Q: What surface does this nanobody cover on its target, a HEAT repeat domain-containing protein from Clostridia? Both chains are numbered sequentially, with no antibody numbering scheme.

Target: MEREELLEKLRKKDPAESYAAQVYEEHILLTDLLDILETEKTAAKYMAEKIVRYISEDRPQLLYPCFDRLFALLDSDNAFIRLGVILSVPNLLELDSQTERKWENCAGRYLRLLDTDDIAVFGNVVQSVPRILKAYPEAADTVLPRLLETDSHNFYRKQELSPECRNVAVGHVIDCFSVLLCLPGYQEKMIAFAERNRDNERKQVR

Starting nanobody: QVQLQESGGGLVQAGGSLRLSCAASGSISSSDLVGWYRQAPGKQREFVAISVARYIKYAGSVKGRFTISRDNAKNTVYLQMNSLEPEDTAVYYCNVVTPDGSYWGQGTQVTVSA

Here is the predicted structure of the unmutated complex.
């Protein structure tokens, strides 16, 4: 399929599932979507990202050959592409841990995103932690101490300190801990974190 | 849902060849990942070869000596093993990854004598 024809299809903004079904019938389209993510300046790249992220959830084994290209998009000039890729890469890790173990050489770069002042980046990384630890349990000693410090970390919005962003970040961490509560060595600390932030949980209702 | 049965293992002298087969009880799609793994006594199971769509990857220790292939019409996966070495001695497992899950065979023993 010619690039201009694919771009025209993407402008229709059909559901990502519909495009993914076409990729499952013609695998070269996955390569074409990655080309669009890497080079396209128009809004079509946002649909391409949604499709790739959907495939990472639905058929991660099909996307796995593109691990390195997908990971490199963490350096995209576009913030929304970076945010989507943060969610997509962890979906490949279960297979990676059983095969090529590419994560071992790039984990540090991904996990340094926890040092961010950007609530959207932080939230997407924290949301991905359960999948990361399922595939690579040894990362717990790197990740969990950082998450336990979230309620004393400063977040900023438009270069101003934002207690609201910190409250959102703490909420993400509590949700993450609710999934991870069975991990040995950290249960007490996770419970203590949730207890000292009890009021924040009630604010999340709105 | 998919049952896998390996065959073709056995005893072979160093430098020899074997061809492993893996029969699947259901259809294997080109979108499904197929793979071979091996486990020597007292060691962890390790990756040997994987294939999905047009992507093929081998562990460094077998690259150039082993070839993964598949015949989707027969729902069968193959591992051609050439220039075998005693270090290749292990139980070899077939693996198929589908959207519904990851499926494993029971394994076939390969023993390479010096």
């Amino acid at each position: 399929m010619e690039r201009e024809e694919l771009l025209e299809k993407l402008r229709k903004k059909d559901p990502a599932e519909s495009y993914a079904a076409q990729v499952y019938e013609e695998h070269i389209l996955l390569t074409d979507l990655l080309d669009i993510l890497e080079t396209e300046k128009t809004a079509a790249k946002y649909m391409a990202e949604k499709i790739v992220r959907y495939i990472s959830e639905d058929r991660p084994q099909l996307l796995y050959p593109c691990f390195d290209r997908l990971f490199a998009l963490l350096d995209s000039d576009n913030a929304f592409i970076r945010l989507g890729v943060i969610l997509s890469v962890p979906n490949l890790l279960e297979l990676d841990s059983q095969t090529e173990r590419k994560w071992e050489n790039c984990a540090g770069r991904y996990l340094r995103l926890l040092d961010t002042d950007d609530i959207a980046v932080f939230g997407n990384v924290v949301q991905s932690v359960p999948r990361i630890l399922k595939a690579y349990p040894e990362a717990a000693d790197t990740v969990l101490p950082r998450l336990l410090e979230t309620d004393s970390h400063n977040f900023y919005r438009k270069q101003e300190l934002s207690p609201e962003c910190r409250n959102v970040a703490v909420g993400h961490v509590i949700d993450c801990f609710s999934v991870l509560l069975c991990l040995p060595g950290y249960q007490e600390k996770m419970i203590a974190f949730a207890e000292r932030n009890r009021d924040n949980e009630r604010k999340q209702v709105r | 849902q998919v049952q896998l049965q390996e065959s073709g293992g056995g005893l072979v002298q160093a430098g020899g060849s074997l061809r492993l087969s893996c029969a699947a009880s259901g259809s294997i799609s080109s979108s499904d990942l197929v793979g071979w793994y091996r486990q020597a006594p007292g060691k962890q199971r390790e990756f040997v070869a994987i294939s999905v769509a047009r992507y093929i990857k081998y562990a460094g220790s077998v690259k150039g000596r082993f070839t993964i292939s598949r015949d989707n019409a027969k729902n069968t996966v193959y591992l051609q093993m050439n220039s075998l070495e005693p270090e290749d001695t292990a139980v070899y497992y077939c693996n198929v990854v589908t959207p519904d899950g990851s499926y494993w065979g029971q394994g076939t023993q390969v023993t390479v004598s010096a």

A: It covers a patch of helices and loops. On the target, Leu62, Tyr64, Pro65 and Leu95 offer largely nonpolar surface, among the polar or charged His27, Arg59, Gln61, Thr99 and Glu100. The binder meets them with all three CDR loops and its framework residues Tyr37 and Phe47. Every structure and outcome here is a model's prediction, untested by experiment.

Q: What happens when the binder's Arg54 goes to Gly and Val97 to Lys?

A: Predicted binding is improved, and this variant becomes the baseline. Position 54, in CDR2, makes no lasting contact as either residue. In CDR3, Val97 rests against the target's Gln61, whereas the longer Lys reaches Leu95 and hydrogen bonds to Gln98. The binder's Val52 also loses touch with Leu62. Lysine's carbon stem and charged tip may suit this mixed surface, but the mutations come together, so neither can take the credit.

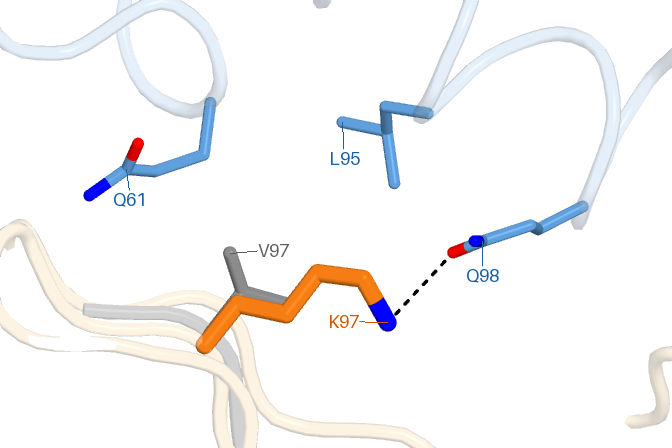
Val97 to Lys near Gln61, Leu95 and Gln98, with the old side chain gray, the new one orange and target residues blue. These views use one predicted model apiece and draw its polar contacts as dashes; the description keeps to bonds found in a majority of the models.

Q: And Ser30 to Thr, in CDR1?

A: It is predicted to be harmless, with no gain, so the baseline stays. Both residues only graze the target's His27, and the extra methyl group apparently finds little to do.

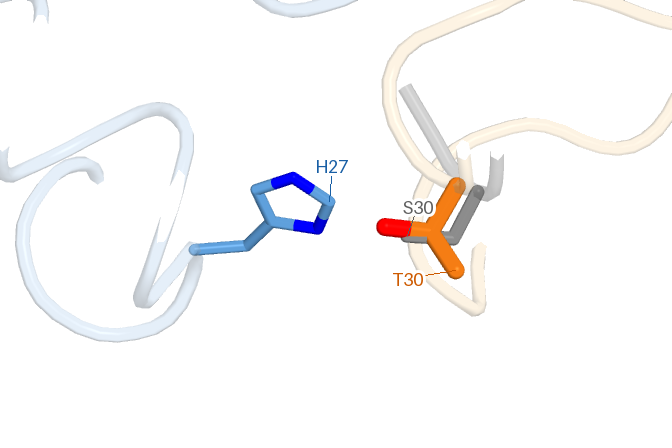
Ser30 to Thr beside the target's His27.

Q: What about Leu33 to Asp, in the same loop?

A: By the model, this variant is far less likely to bind. Leu33 nestles against the target's Gln61 and Leu95, while with Asp no reliable complex emerges. A likely reason is that a short, charged side chain gives up nonpolar contact and is costly to shield from water.

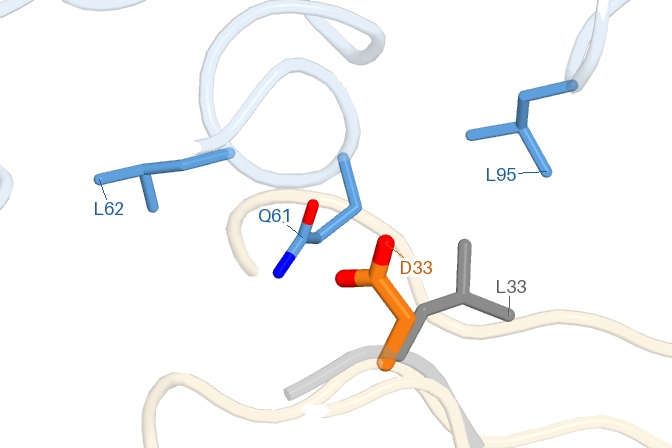
Leu33 to Asp, laid onto the baseline's pose, with the target's Gln61, Leu62 and Leu95.

Q: How does Lys97 to Ile fare?

A: Predicted binding is essentially unchanged, and Lys stays. Ile trades the Leu95 contact and the Gln98 hydrogen bond for packing against Gln61, while the binder's Ile50 picks up the target's Tyr64. Neither the charge nor that hydrogen bond seems essential.

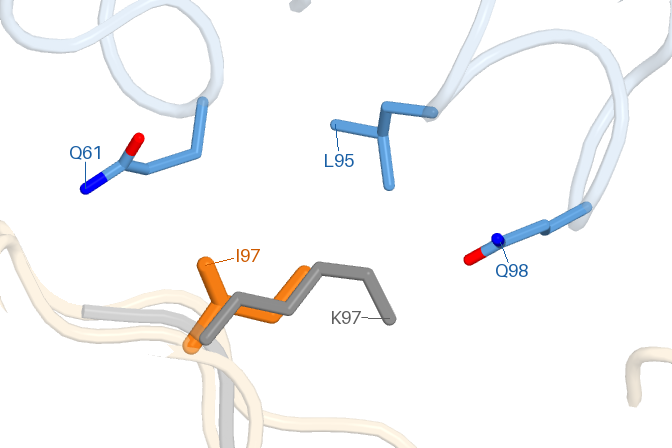
Lys97 to Ile among the target's Gln61, Leu95 and Gln98.

Q: Suppose Tyr55 goes to Asp and Pro99 to Met.

A: The pair scores below the baseline. In CDR2, Tyr55 lies against the target's Pro65 and hydrogen bonds to Glu100, and Asp keeps only the Pro65 contact. In CDR3, Pro99 leans on Arg59, but Met merely brushes Arg59 and Gln61. Elsewhere, the binder's Lys57 loses its salt bridge to Glu100, while Ile50 gains Tyr64 and Val52 regains Leu62. An acid near Glu100 could be unfavorable, though either mutation might be responsible.

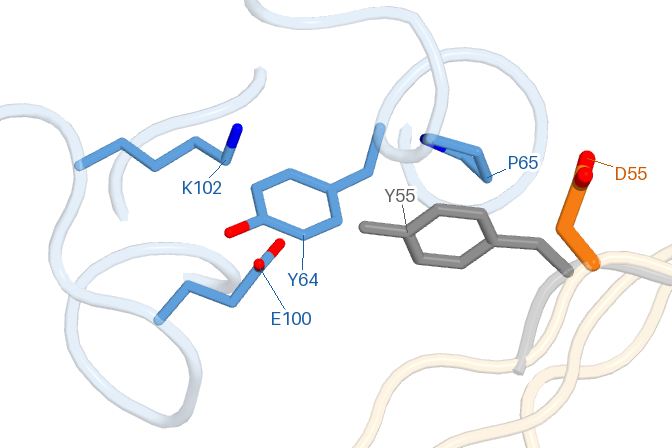
Tyr55 to Asp with the target's Tyr64, Pro65, Glu100 and Lys102.

Q: What does Pro99 to Asn do on its own?

A: It is predicted to be helpful and joins the baseline. Asn sits against the target's Arg59 just as Pro does, so the contacts do not explain the gain. A polar side chain or a freer backbone may suit this spot.

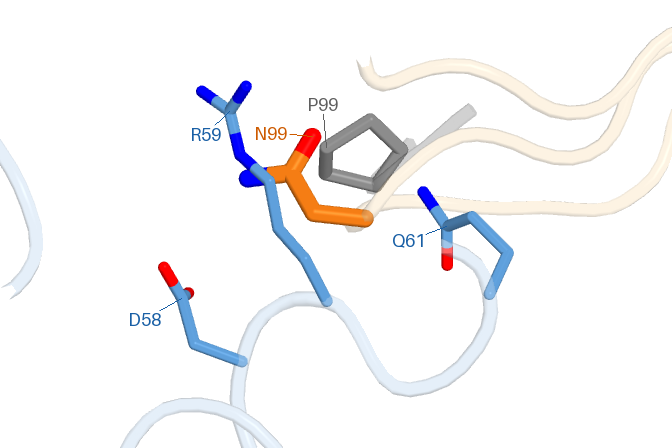
Pro99 to Asn near the target's Asp58, Arg59 and Gln61.

Q: And Asp32 to Leu, in CDR1?

A: Predicted binding is sharply reduced. Asp32 hardly reaches the target's Gln61, yet with Leu the model cannot place the binder with confidence. So light a contact does not account for the loss. Asp may support the loop's shape, or its charge may complement the target's nearby Arg59.

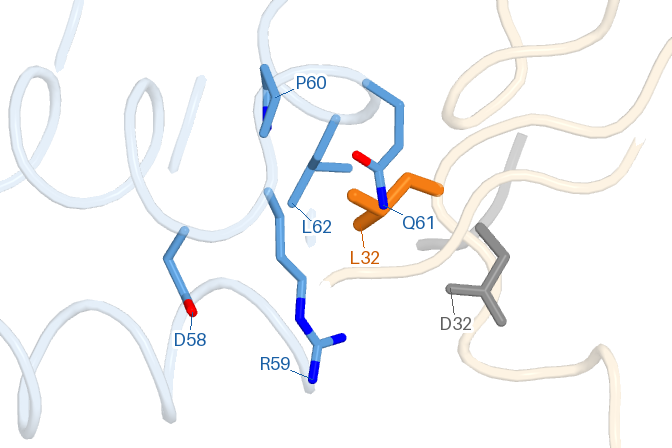
Asp32 to Leu, laid onto the baseline's pose, with the target's Asp58, Arg59, Gln61 and Leu62.

Q: What about Ser30 to Gln?

A: This variant scores below the baseline. Gln, like Ser, only skims the target's His27, so the contacts offer no explanation. Since Thr is tolerated, the position may prefer a small hydroxyl side chain.

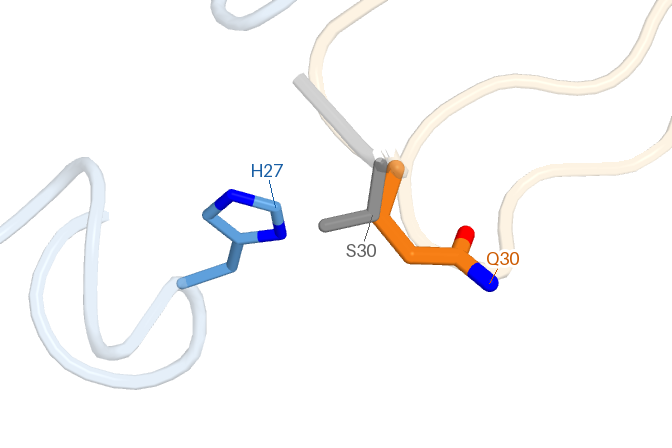
Ser30 to Gln beside the target's His27.

Q: How does Lys57 to Ala, in CDR2, compare?

A: The model finds it more likely to bind, and it becomes the baseline. Lys57 both packs against the target's Glu100 and forms a salt bridge with it, while Ala keeps just the packing. Perhaps the bridge does not repay the cost of pinning down a flexible side chain and stripping water from two charges. A visible salt bridge need not be a net benefit.

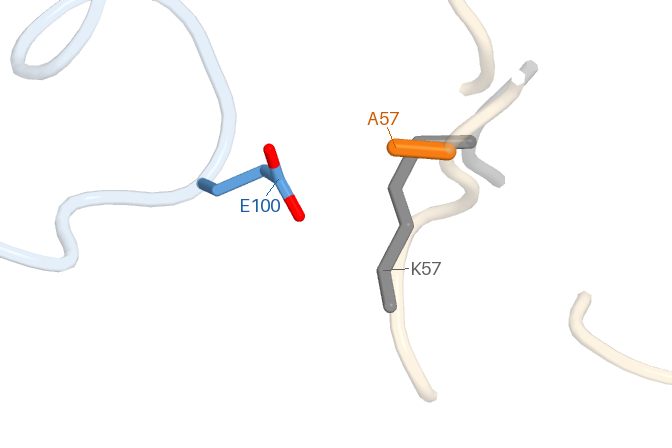
Lys57 to Ala beside the target's Glu100.

Q: And Asn99 to Ser?

A: It scores about level with the baseline, so Asn remains. Ser preserves the contact with the target's Arg59, which suggests that either small polar residue serves here.

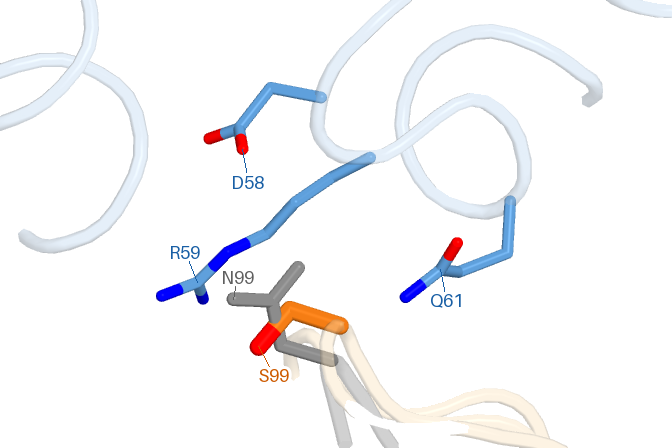
Asn99 to Ser near the target's Asp58, Arg59 and Gln61.

Q: What comes of Val52 to Leu, in CDR2?

A: The mutation is predicted to be harmful. In this baseline, Val52 fits against the target's Gln61 and Pro65. Leu keeps Pro65 but touches Leu62 instead of Gln61, and the binder's neighboring Ala53 loses His27. The longer side chain may nudge the loop out of place.

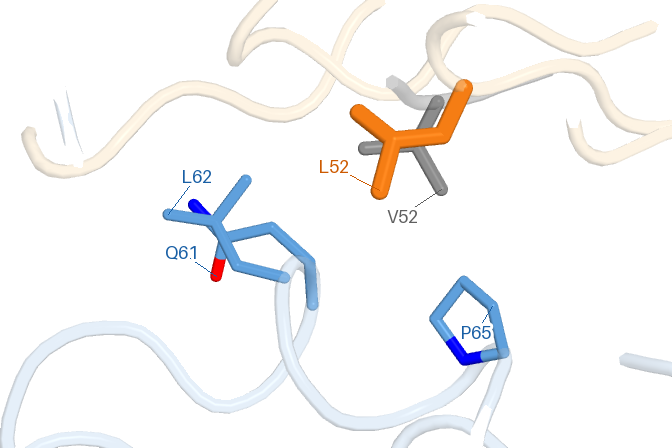
Val52 to Leu among the target's Gln61, Leu62 and Pro65.

Q: What about Tyr55 to Asn?

A: Predicted binding is reduced. Tyr55 here lies against the target's Tyr64 and Pro65 and hydrogen bonds to Glu100, whereas Asn retains only Pro65. Because Asn is neutral, charge repulsion is not needed for a loss at this position. Both Asn and the earlier Asp lack the ring's breadth and reach, which probably matter.

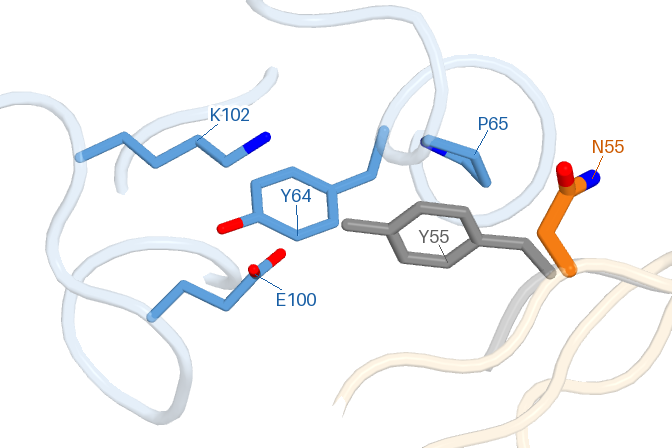
Tyr55 to Asn with the target's Tyr64, Pro65, Glu100 and Lys102.

Q: Suppose Ser31 goes to Pro and Ala53 to Val.

A: Together they are predicted to be harmless but no better, and neither is kept. Ser31, in CDR1, hydrogen bonds to the target's His27 and touches Leu62, while Pro packs against both without the bond. Val53 meets His27 as Ala does, and the binder's Phe47 loses Glu100. Packing may substitute for the hydrogen bond, though the two mutations could also offset each other.

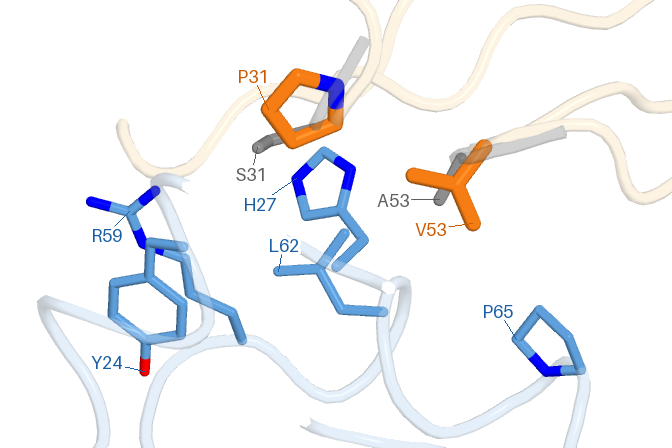
Ser31 to Pro and Ala53 to Val, with the target's Tyr24, His27 and Leu62.

Q: How does Ser30 to Thr do on the current baseline?

A: Predicted binding is again about the same, and Ser stays. Thr still only grazes the target's His27. The binder's Tyr55 adds packing against Glu100, to no evident benefit.

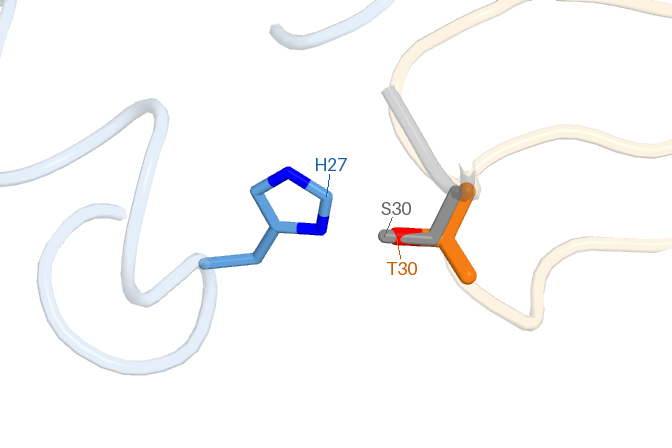
Ser30 to Thr in the later baseline, beside the target's His27.

Q: And Ile50 to Arg, in CDR2?

A: It scores far below the baseline. Ile50 sits against the target's Tyr64 and Thr99, and with Arg the model finds no dependable binding arrangement. A long, charged side chain probably cannot fit where a compact nonpolar one does, even with the target's Glu100 nearby.

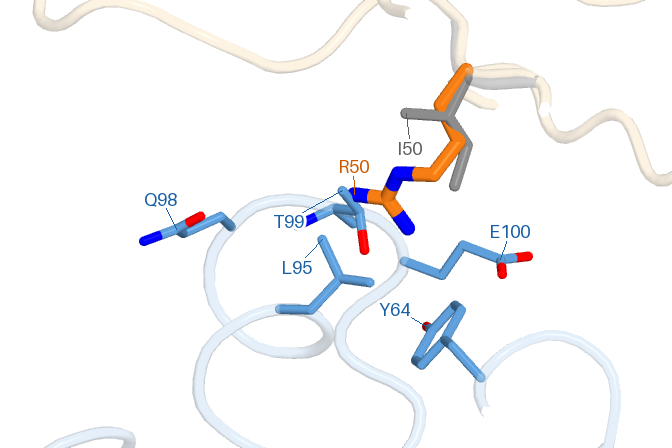
Ile50 to Arg, laid onto the baseline's pose, with the target's Tyr64, Leu95, Thr99 and Glu100.

Q: What about the binder's Thr98 to Leu, in CDR3?

A: By the model, it is about as likely to bind, and the baseline stands. Thr98 has only a glancing contact with the target's Gln61, and Leu has no consistent one, so this side chain seems to contribute little.

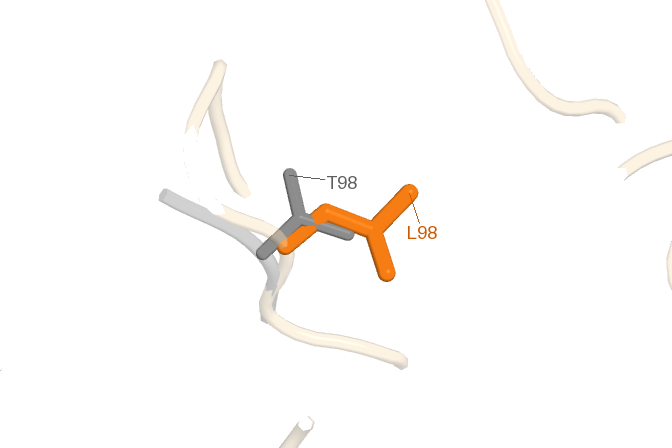
Thr98 to Leu, with no target residue close enough to be drawn.

Q: What happens with Leu33 to Trp and Tyr55 to Val?

A: The pair is predicted to be very harmful. Leu33 normally contacts the target's Gln61 and Leu95, and Tyr55 engages Tyr64, Pro65 and Glu100, but the variant yields no trustworthy complex. Trp may be too bulky and Val too short. Both positions appear sensitive in other variants, so the blame cannot be divided.

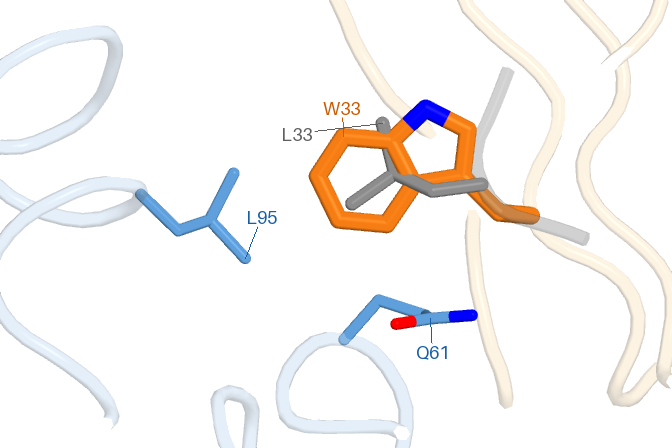
Leu33 to Trp near the target's Gln61 and Leu95.

Q: Which design comes out best overall?

A: It is the one carrying Arg54 to Gly, Lys57 to Ala, Val97 to Lys and Pro99 to Asn. Its predicted binding is far better than the starting nanobody's, and its interface is modelled with confidence.

Final nanobody: QVQLQESGGGLVQAGGSLRLSCAASGSISSSDLVGWYRQAPGKQREFVAISVAGYIAYAGSVKGRFTISRDNAKNTVYLQMNSLEPEDTAVYYCNVKTNDGSYWGQGTQVTVSA

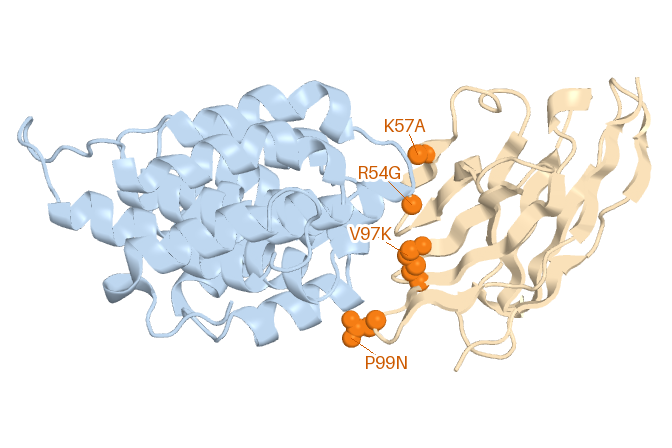
The whole final complex, with the target pale blue, the binder pale orange and side chains that differ from the start as orange spheres.

Q: So what does this target want from a binder?

A: The predictions favor moderately sized nonpolar side chains at the heart of the interface: the binder's Leu33 against the target's Gln61 and Leu95, Ile50 against Tyr64 and Thr99, and Val52 against Gln61 and Pro65. They also favor Tyr55, whose ring covers Tyr64 and Pro65 while it hydrogen bonds to Glu100, and Asp32, despite its slight contact. The binder's Ser31 and Ala53 meet His27, and Phe47 covers Thr99 and Glu100, though none of these three is varied alone.

Elsewhere on the binder, Ala is preferred to Lys at 57, and Asn or Ser suits 99, beside the target's Arg59. Position 97 accepts Lys or Ile, 30 accepts Ser or Thr, and 98 accepts Thr or Leu. Gly54 is retained, but its own effect is unknown.

The changes to avoid, by the model, are Asp at 33, Arg at 50, Leu at 32 or 52, Gln at 30 and a short replacement for Tyr55. On this surface, preserving a close fit appears to count for more than adding bulk or pairing charges.